# Side-chain swaps in an antibody Fv against an AlpA family phage regulatory protein

The starting design is an antibody Fv modelled against an AlpA family phage regulatory protein from Betaproteobacteria. All structures and outcomes here are model predictions, not experimental results.

Target: MTDSKAPAVASASVSQQSSRAPVVNTFQSARPKAAASLLGVGVSTFWRWAKEREDFPKARKLSSSCTVFDVQELMAWRDAQAKQ

Starting design: VH: QVQLVESGGGVVRPGRSLRLSCAASGFTVSDATMNWVRQAPGKGLEWVAYILPVENVKYYRDSVKGRFTISRDDSKNTLYLQMNSLRTEDTAVYYCARDDQGISISSPYMFGLYVWGLGTTVTVSS VL: DIVMTQSPLSLSVTPGEPASISCRSSQSVVDPNGDIQLDWYLQKPGHSPQLLIYLGSNRYSGVPDRFSGSGSGTEYTLKISRVEAEDVGVYYCMQDYDHPSTFGQGTKLEIK

Backbone model:
Amino acid sequence: MTDSKAPAVASASVSQQSSRAPVVNTFQSARPKAAASLLGVGVSTFWRWAKEREDFPKARKLSSSCTVFDVQELMAWRDAQAKQ
Amino acid sequence: QVQLVESGGGVVRPGRSLRLSCAASGFTVSDATMNWVRQAPGKGLEWVAYILPVENVKYYRDSVKGRFTISRDDSKNTLYLQMNSLRTEDTAVYYCARDDQGISISSPYMFGLYVWGLGTTVTVSS
Amino acid sequence: DIVMTQSPLSLSVTPGEPASISCRSSQSVVDPNGDIQLDWYLQKPGHSPQLLIYLGSNRYSGVPDRFSGSGSGTEYTLKISRVEAEDVGVYYCMQDYDHPSTFGQGTKLEIK
């Protein structure tokens, strides 16, 4: 367990505090494959939506080699599509 | 101390069923993406299935779809693989493994299958 | 399914010499943001697999810096700058770009 980097409840939270011991997860993000699975589509469709849909949740960079999506944003977007 | 211990393997005839268990300690199974990966004798690794921590979304390799069911019991912190209609080609050591397809923002993301169990052996023979 | 093809399938290396293992995918495993969805694993004789490299080139915790991963698109390489006796085992690449996740067939590394 280390203090590499994570935290992004950072906006309203204590994200600027010093690194800490392991904690229970209160925010979930998903890598693209898992994000596509959550939306019930293949990865190619997922990326097409990310490129083409203005309202699609935005990718977030955690590092130079890793991009994730916010799970709550994905689910909200999905639910909003179902109401159309 | 993060640990995964599989059990429930054995020798069975084709057409029978087995349920594998994977007991986790040091973390909560329902917060992780959990995978089953198998290895036939003298062969390479083959991914079998995973279950996501969000909405219990599951995926299976085509050759086991409809026969195997991945699940978990949060009260026992245990992952399962129910294997029905077993075939000789299902003979393998079965590993459970964790990756972080979703993680806490207050800790570093861990990528890849970074925790593996010891494996449990399933032999399907007539 | 994305097919992962490793070469060589077997490799004998004198201790202290370098080793290089290739992995080719049947389609790109790089996402539109440029992130590489490819990992490397080592299975030592009699043991469970262990993670070596994730997301193309990142060493997992505790992995010696003599291990490095590189590549892009469909071509990837694991290099060991100086092979040690503890490096014996079977090396697997794995793509985590699309379902199902798939492994290469493995490369057995032996010491001469």

Numbering is sequential along each chain. Antibody residues are marked HC (heavy chain) or LC (light chain), and unmarked residues are the target's.

CDR-H2 lies against the target's helical residues Ala34, Ser37, Leu38 and Val71, while CDR-H3 runs past Phe27, Ser29 and Arg31. CDR-L1 covers Trp47 and reaches Lys61 and Thr67, with CDR-L2 beside Ser65 and Cys66. CDR-L3 meets Val43 and the basic pair Arg31 and Lys33.

1. The first variant combines LC Asp35→Gln with LC His99→Trp, and it ranks lower than the start. In CDR-L1, glutamine still hydrogen-bonds to Thr67 but has no charge to pair with Lys61. In CDR-L3, tryptophan gives up the hydrogen bond to Ser37 and only grazes Lys33. The pose shifts, and HC Gln101 loses its backbone bond to Arg31. Either swap could be responsible.

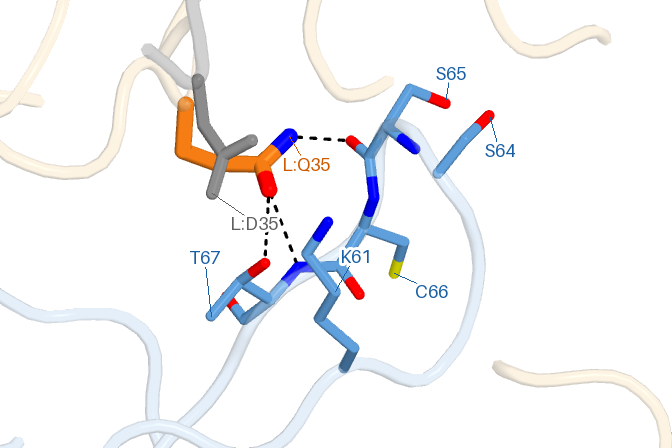
LC Asp35→Gln beside target Lys61, Ser65, Cys66 and Thr67, with the old side chain gray, the new one orange and the target's residues blue. Here and below, any dashes link polar atoms that lie close in one sampled model; only those that persist from model to model count as bonds in the text.

2. LC Asn33→Gln, in CDR-L1, is predicted to bind better and becomes the current lead. The amide side chain is a methylene longer but rests on the same Trp47 and Thr67. The pose moves, though the contacts themselves do not explain the gain.

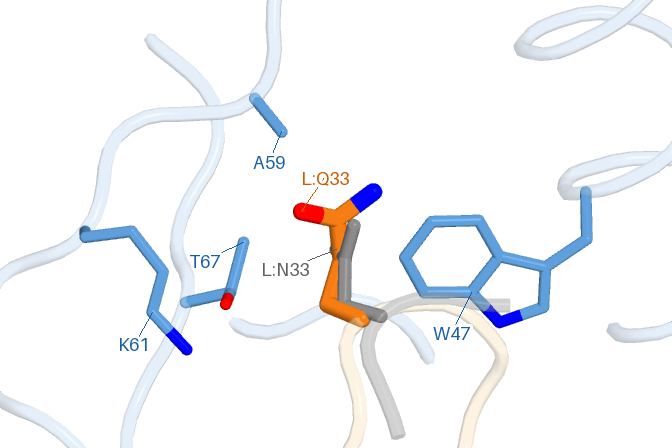
LC Asn33→Gln with target Trp47, Ala59, Lys61 and Thr67.

3. For HC Tyr109→Gly with HC Met110→Gln, both in CDR-H3, the predicted effect is negative. The tyrosine lies against Leu62 and the methionine against Met1, whereas neither replacement keeps a lasting hold on the target. Lost hydrophobic contact or a more flexible loop could account for the drop.

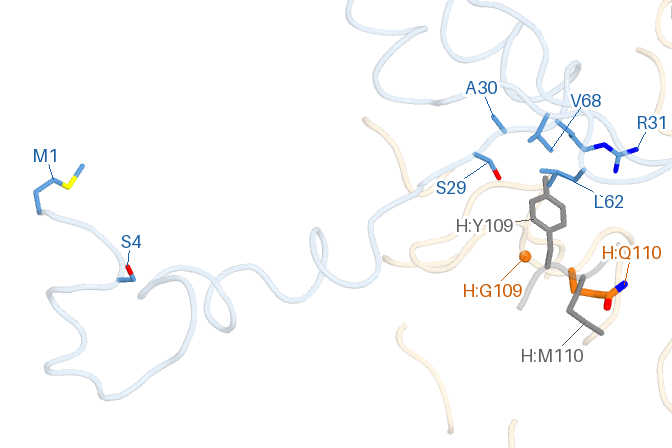
HC Tyr109→Gly and HC Met110→Gln, with target residues including Met1, Ser29 and Leu62.

4. Pairing HC Pro53→Trp with LC Pro32→Tyr leaves the ranking essentially unchanged. The CDR-H2 tryptophan keeps proline's contact with Phe27, bonds to its backbone and reaches Ala30. The CDR-L1 tyrosine stays on Trp47 and adds Lys51. The extra contact brings no net benefit, and neither swap is kept.

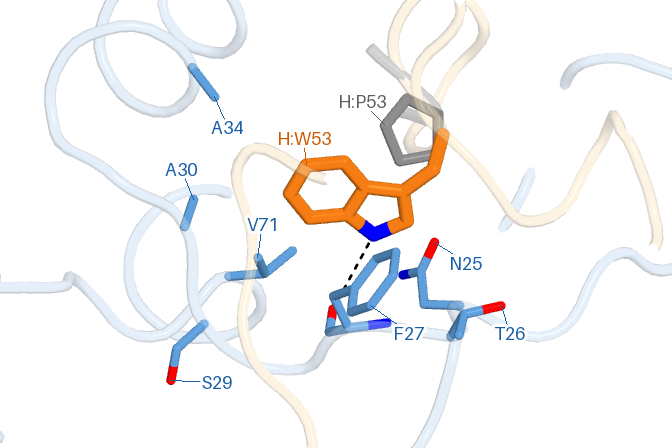
HC Pro53→Trp near target Thr26, Phe27 and Ala30.

5. HC Ile103→Leu is computed to be neutral. This CDR-H3 residue makes backbone hydrogen bonds with Gln28 and Ser29, and leucine remains bonded to both while leaning on Gln28 and Ala30. An interaction made through the main chain probably cares little which isomer is present.

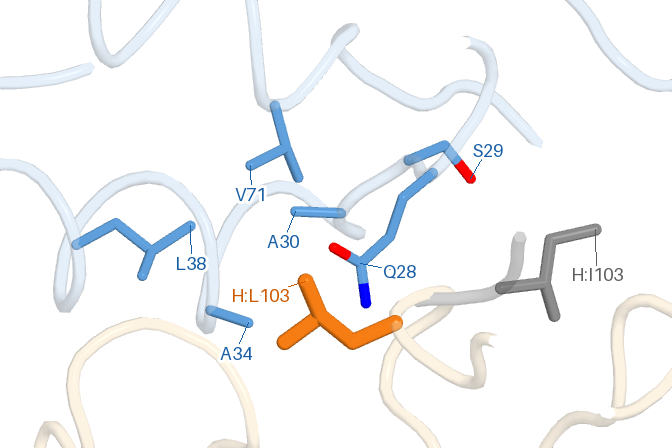
HC Ile103→Leu alongside target Gln28, Ser29 and Ala30.

6. With LC Asn58→Val, in CDR-L2, the Fv is predicted to bind more weakly. Asparagine only brushes Ser65 in the current lead, and valine has no stable partner. The pose shifts and HC Val57 leaves Leu38, so the cost may be indirect.

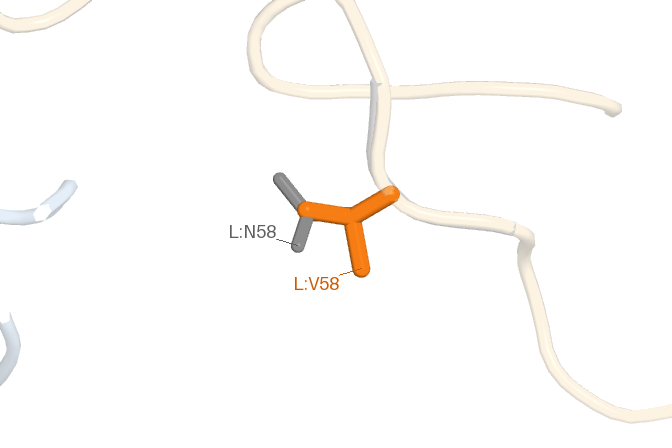
LC Asn58→Val, with the old binder overlaid on the new pose and no target residue close enough to draw.

7. LC Asp31→Met and LC His99→Asn together are computed to be favorable, and both enter the current lead. Where aspartate touches Trp47, methionine also reaches Pro32 and Val43. Asparagine preserves histidine's contact with Lys33 and its hydrogen bond to Ser37 using a smaller side chain, and neighboring LC Asp98 gains a bond to the Val43 backbone. This variant alone cannot divide the credit.

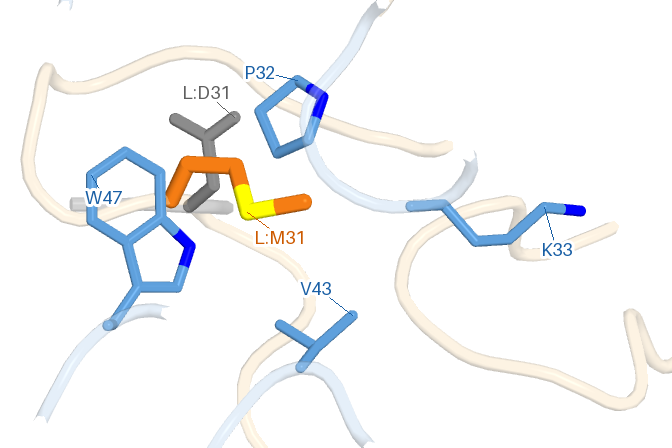
LC Asp31→Met among target Pro32, Lys33, Val43 and Trp47.

8. HC Gly102→Ile is predicted to bind more tightly and is carried forward. The CDR-H3 glycine merely skims Phe27 and Ser29 through Arg31, while isoleucine settles against Gln28, Ala30 and Val71. As the pose adjusts, HC Leu52 meets Leu38 and HC Val54 meets Val71, although HC Asp31 leaves Thr26 and HC Pro53 leaves Phe27. The likely gain is coverage of a largely nonpolar patch that glycine leaves open.

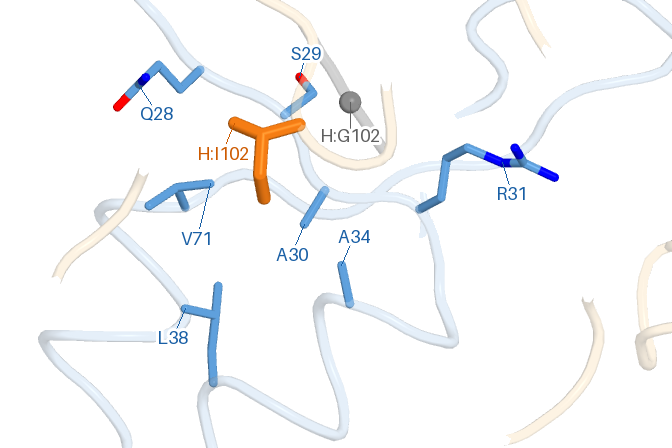
HC Gly102→Ile with target Gln28, Ala30, Ala34, Leu38 and Val71.

9. HC Glu55→Ala ranks level with the current lead. The CDR-H2 glutamate forms a salt bridge with Arg78 and touches Met75, and alanine manages only a glancing contact with Leu38. Perhaps this ion pair earns little more than it costs to strip water from its charges.

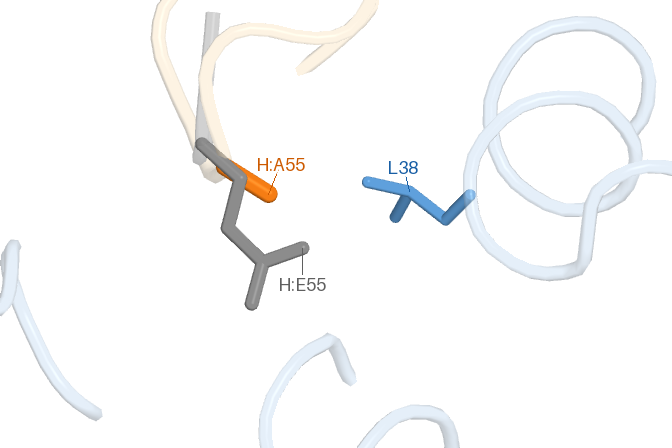
HC Glu55→Ala near target Leu38, with the old binder overlaid on the new pose.

10. HC Val54→Ile plus LC Gln33→Ala has no clear predicted effect. Isoleucine covers Leu38 and Val71 just as valine does. Alanine loses Trp47 but keeps Thr67, and its backbone bonds to Lys61. Both positions seem tolerant, unless opposing effects cancel.

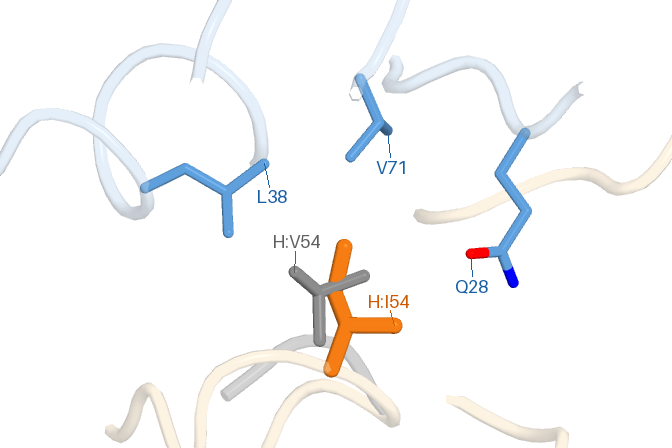
HC Val54→Ile with target Gln28, Leu38 and Val71, the old binder superimposed on the new pose.

11. The ranking also holds steady for LC Gln33→Phe. The ring retains glutamine's contacts with Trp47 and Thr67 and extends to Ala59. There appears to be room for an aromatic group here, but no reward for it.

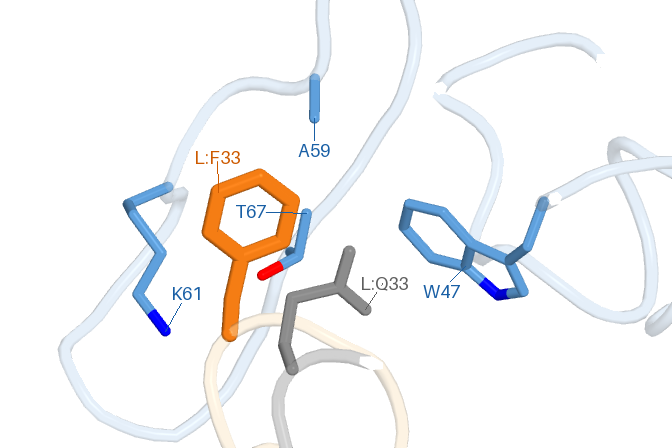
LC Gln33→Phe beside target Trp47, Ala59, Lys61 and Thr67.

12. A variant carrying HC Ile103→Asn and LC Asp96→Tyr is predicted to bind worse. Asparagine keeps the backbone bond to Ser29 but loses isoleucine's contact with Leu62. In CDR-L3, aspartate's salt bridges to Arg31 and Lys33 give way to a tyrosine that lies along Arg31 and hydrogen-bonds to it. Removing the acid from that basic pair is a plausible cause, though it is not tested alone.

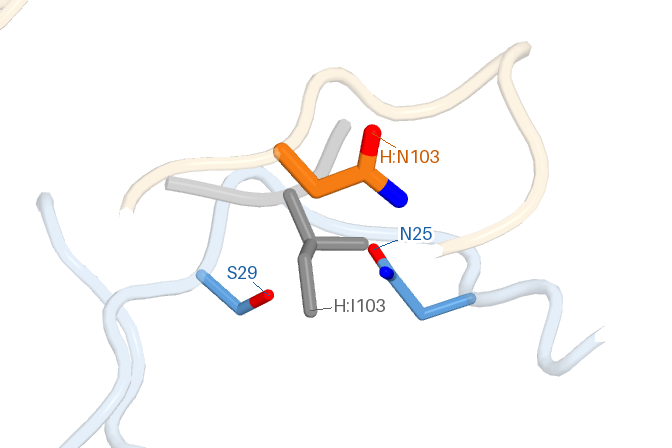
HC Ile103→Asn near target Asn25 and Ser29, with the old binder overlaid on the new pose.

13. LC Asp35→Leu with LC Asp98→Phe is computed to be strongly unfavorable. Leucine still touches Ser65 and Cys66 but can make neither the Lys61 salt bridge nor the hydrogen bonds to Thr67. Phenylalanine stays against Val43 without bonding to its backbone. New contacts, including LC Tyr97 with Trp47, do not compensate, which suggests that nonpolar bulk is a poor substitute for these polar interactions.

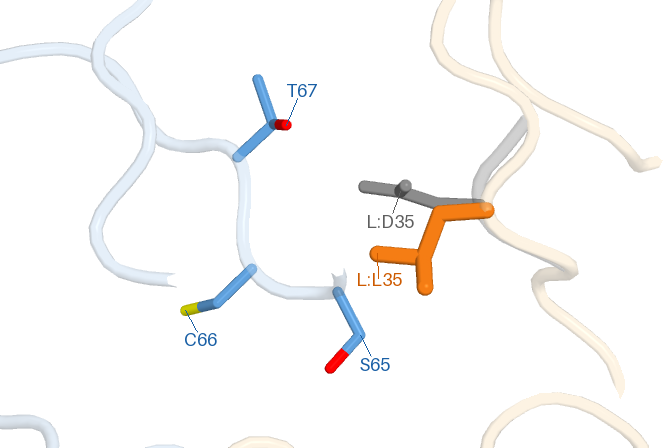
LC Asp35→Leu with target Ser65, Cys66 and Thr67, the old binder superimposed on the new pose.

14. LC Gln33→Met is predicted to bind about as well as the current lead. Methionine lies on Trp47 and Thr67, as glutamine does, and adds a bond from its backbone to Lys61. The side-chain amide appears dispensable.

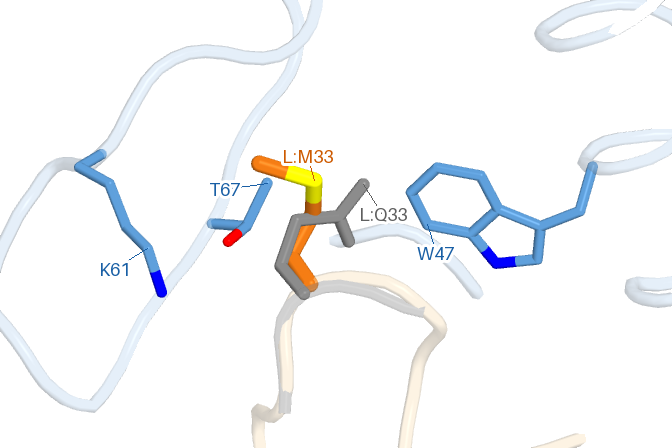
LC Gln33→Met beside target Trp47, Lys61 and Thr67, with the old binder overlaid on the new pose.

15. For HC Phe111→Tyr, in CDR-H3, the predicted effect is negligible. The pose shifts, but either ring sits against Arg31 and Cys66, and the added hydroxyl finds no hydrogen-bond partner on the target.

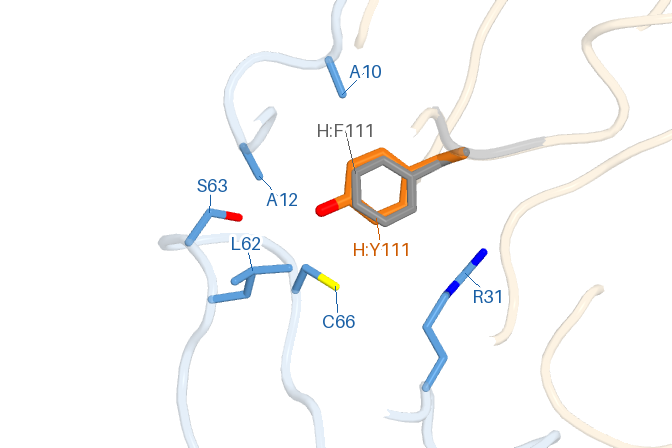
HC Phe111→Tyr near target Arg31, Leu62 and Cys66, the old binder superimposed on the new pose.

16. HC Asp100→Ala, in the same loop, ranks neither higher nor lower. Both residues make only marginal contact with Arg31, so this acid probably contributes little. Elsewhere, HC Tyr109 gains a hydrogen bond to Ser63 and HC Ile102 slips off Val71.

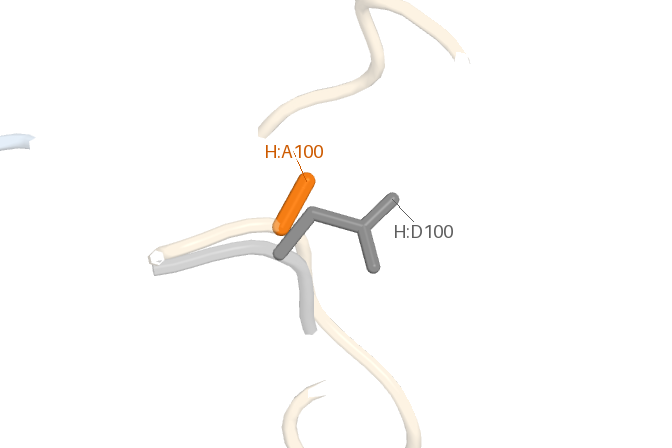
HC Asp100→Ala, with no target residue close enough to draw.

17. LC Asp98→Gly is computed to make little difference. Aspartate rests on Val43 and bonds to its backbone, while glycine hardly reaches Val43 or Lys33. Since that bond seems expendable, LC Asp35→Leu becomes the likelier cause of the large drop in variant 13, though the phenylalanine there could carry its own cost.

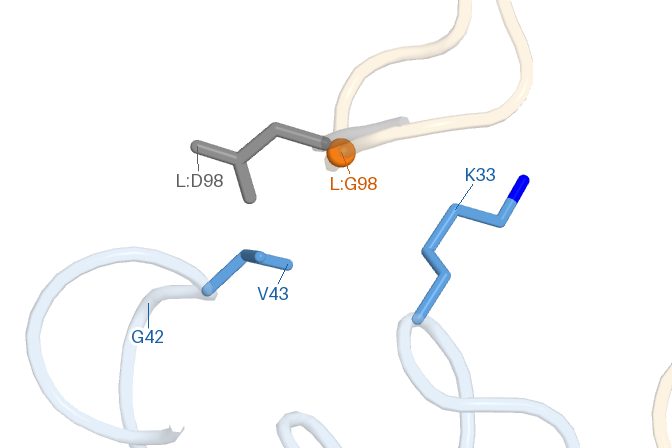
LC Asp98→Gly with target Lys33, Gly42 and Val43.

18. LC Met31→Asp restores the starting residue and ranks about the same, so the current lead keeps methionine. Aspartate holds on to Trp47 and loses Pro32. This points to LC His99→Asn as the more useful half of variant 7, with the caveat that HC Ile102 has since been added.

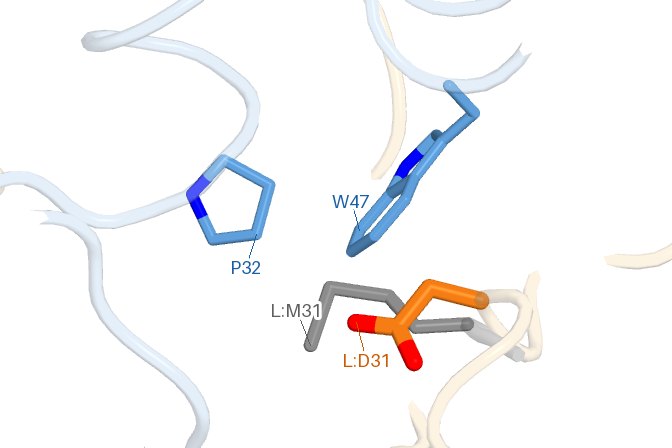
LC Met31→Asp beside target Pro32 and Trp47, with the old binder overlaid on the new pose.

The best design is variant 8, which carries LC Asn33→Gln, LC Asp31→Met, LC His99→Asn and HC Gly102→Ile. It ranks far higher than the start, and its interface is predicted with confidence.

Final design: VH: QVQLVESGGGVVRPGRSLRLSCAASGFTVSDATMNWVRQAPGKGLEWVAYILPVENVKYYRDSVKGRFTISRDDSKNTLYLQMNSLRTEDTAVYYCARDDQIISISSPYMFGLYVWGLGTTVTVSS VL: DIVMTQSPLSLSVTPGEPASISCRSSQSVVMPQGDIQLDWYLQKPGHSPQLLIYLGSNRYSGVPDRFSGSGSGTEYTLKISRVEAEDVGVYYCMQDYDNPSTFGQGTKLEIK

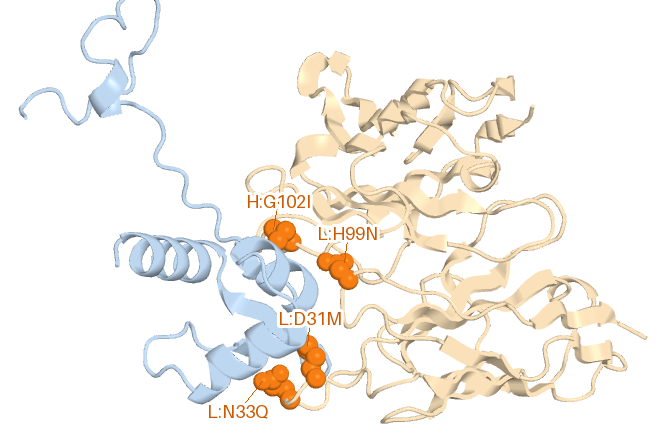
The final complex, with the target pale blue, the binder pale orange and the side chains that differ from the start as orange spheres.

Against this target, the predictions favor hydrophobic heavy-chain coverage of Ala30, Ala34, Leu38 and Val71. The clearest case is isoleucine over glycine at HC 102, working beside HC Leu52 and HC Val54. CDR-H3 also pairs its backbone with Phe27, Ser29 and Arg31, and stripping HC Tyr109 and HC Met110 together is disfavored.

On the light chain, they favor aspartate at LC 35 for Lys61 and Thr67, aspartate at LC 96 for Arg31 and Lys33, and a compact hydrogen-bonding residue at LC 99 for Ser37. These preferences are inferred from paired swaps, but they argue against neutralizing those acids or placing tryptophan at LC 99. Asparagine is preferred to valine at LC 58, while at LC 33 glutamine outranks asparagine, and methionine or phenylalanine serves about as well as glutamine.

The predictions leave latitude at HC 55, HC 100, LC 31 and LC 98, and accept phenylalanine or tyrosine at HC 111. Neither an extra contact nor a salt bridge is reliably rewarded in itself, since its value depends on where it sits.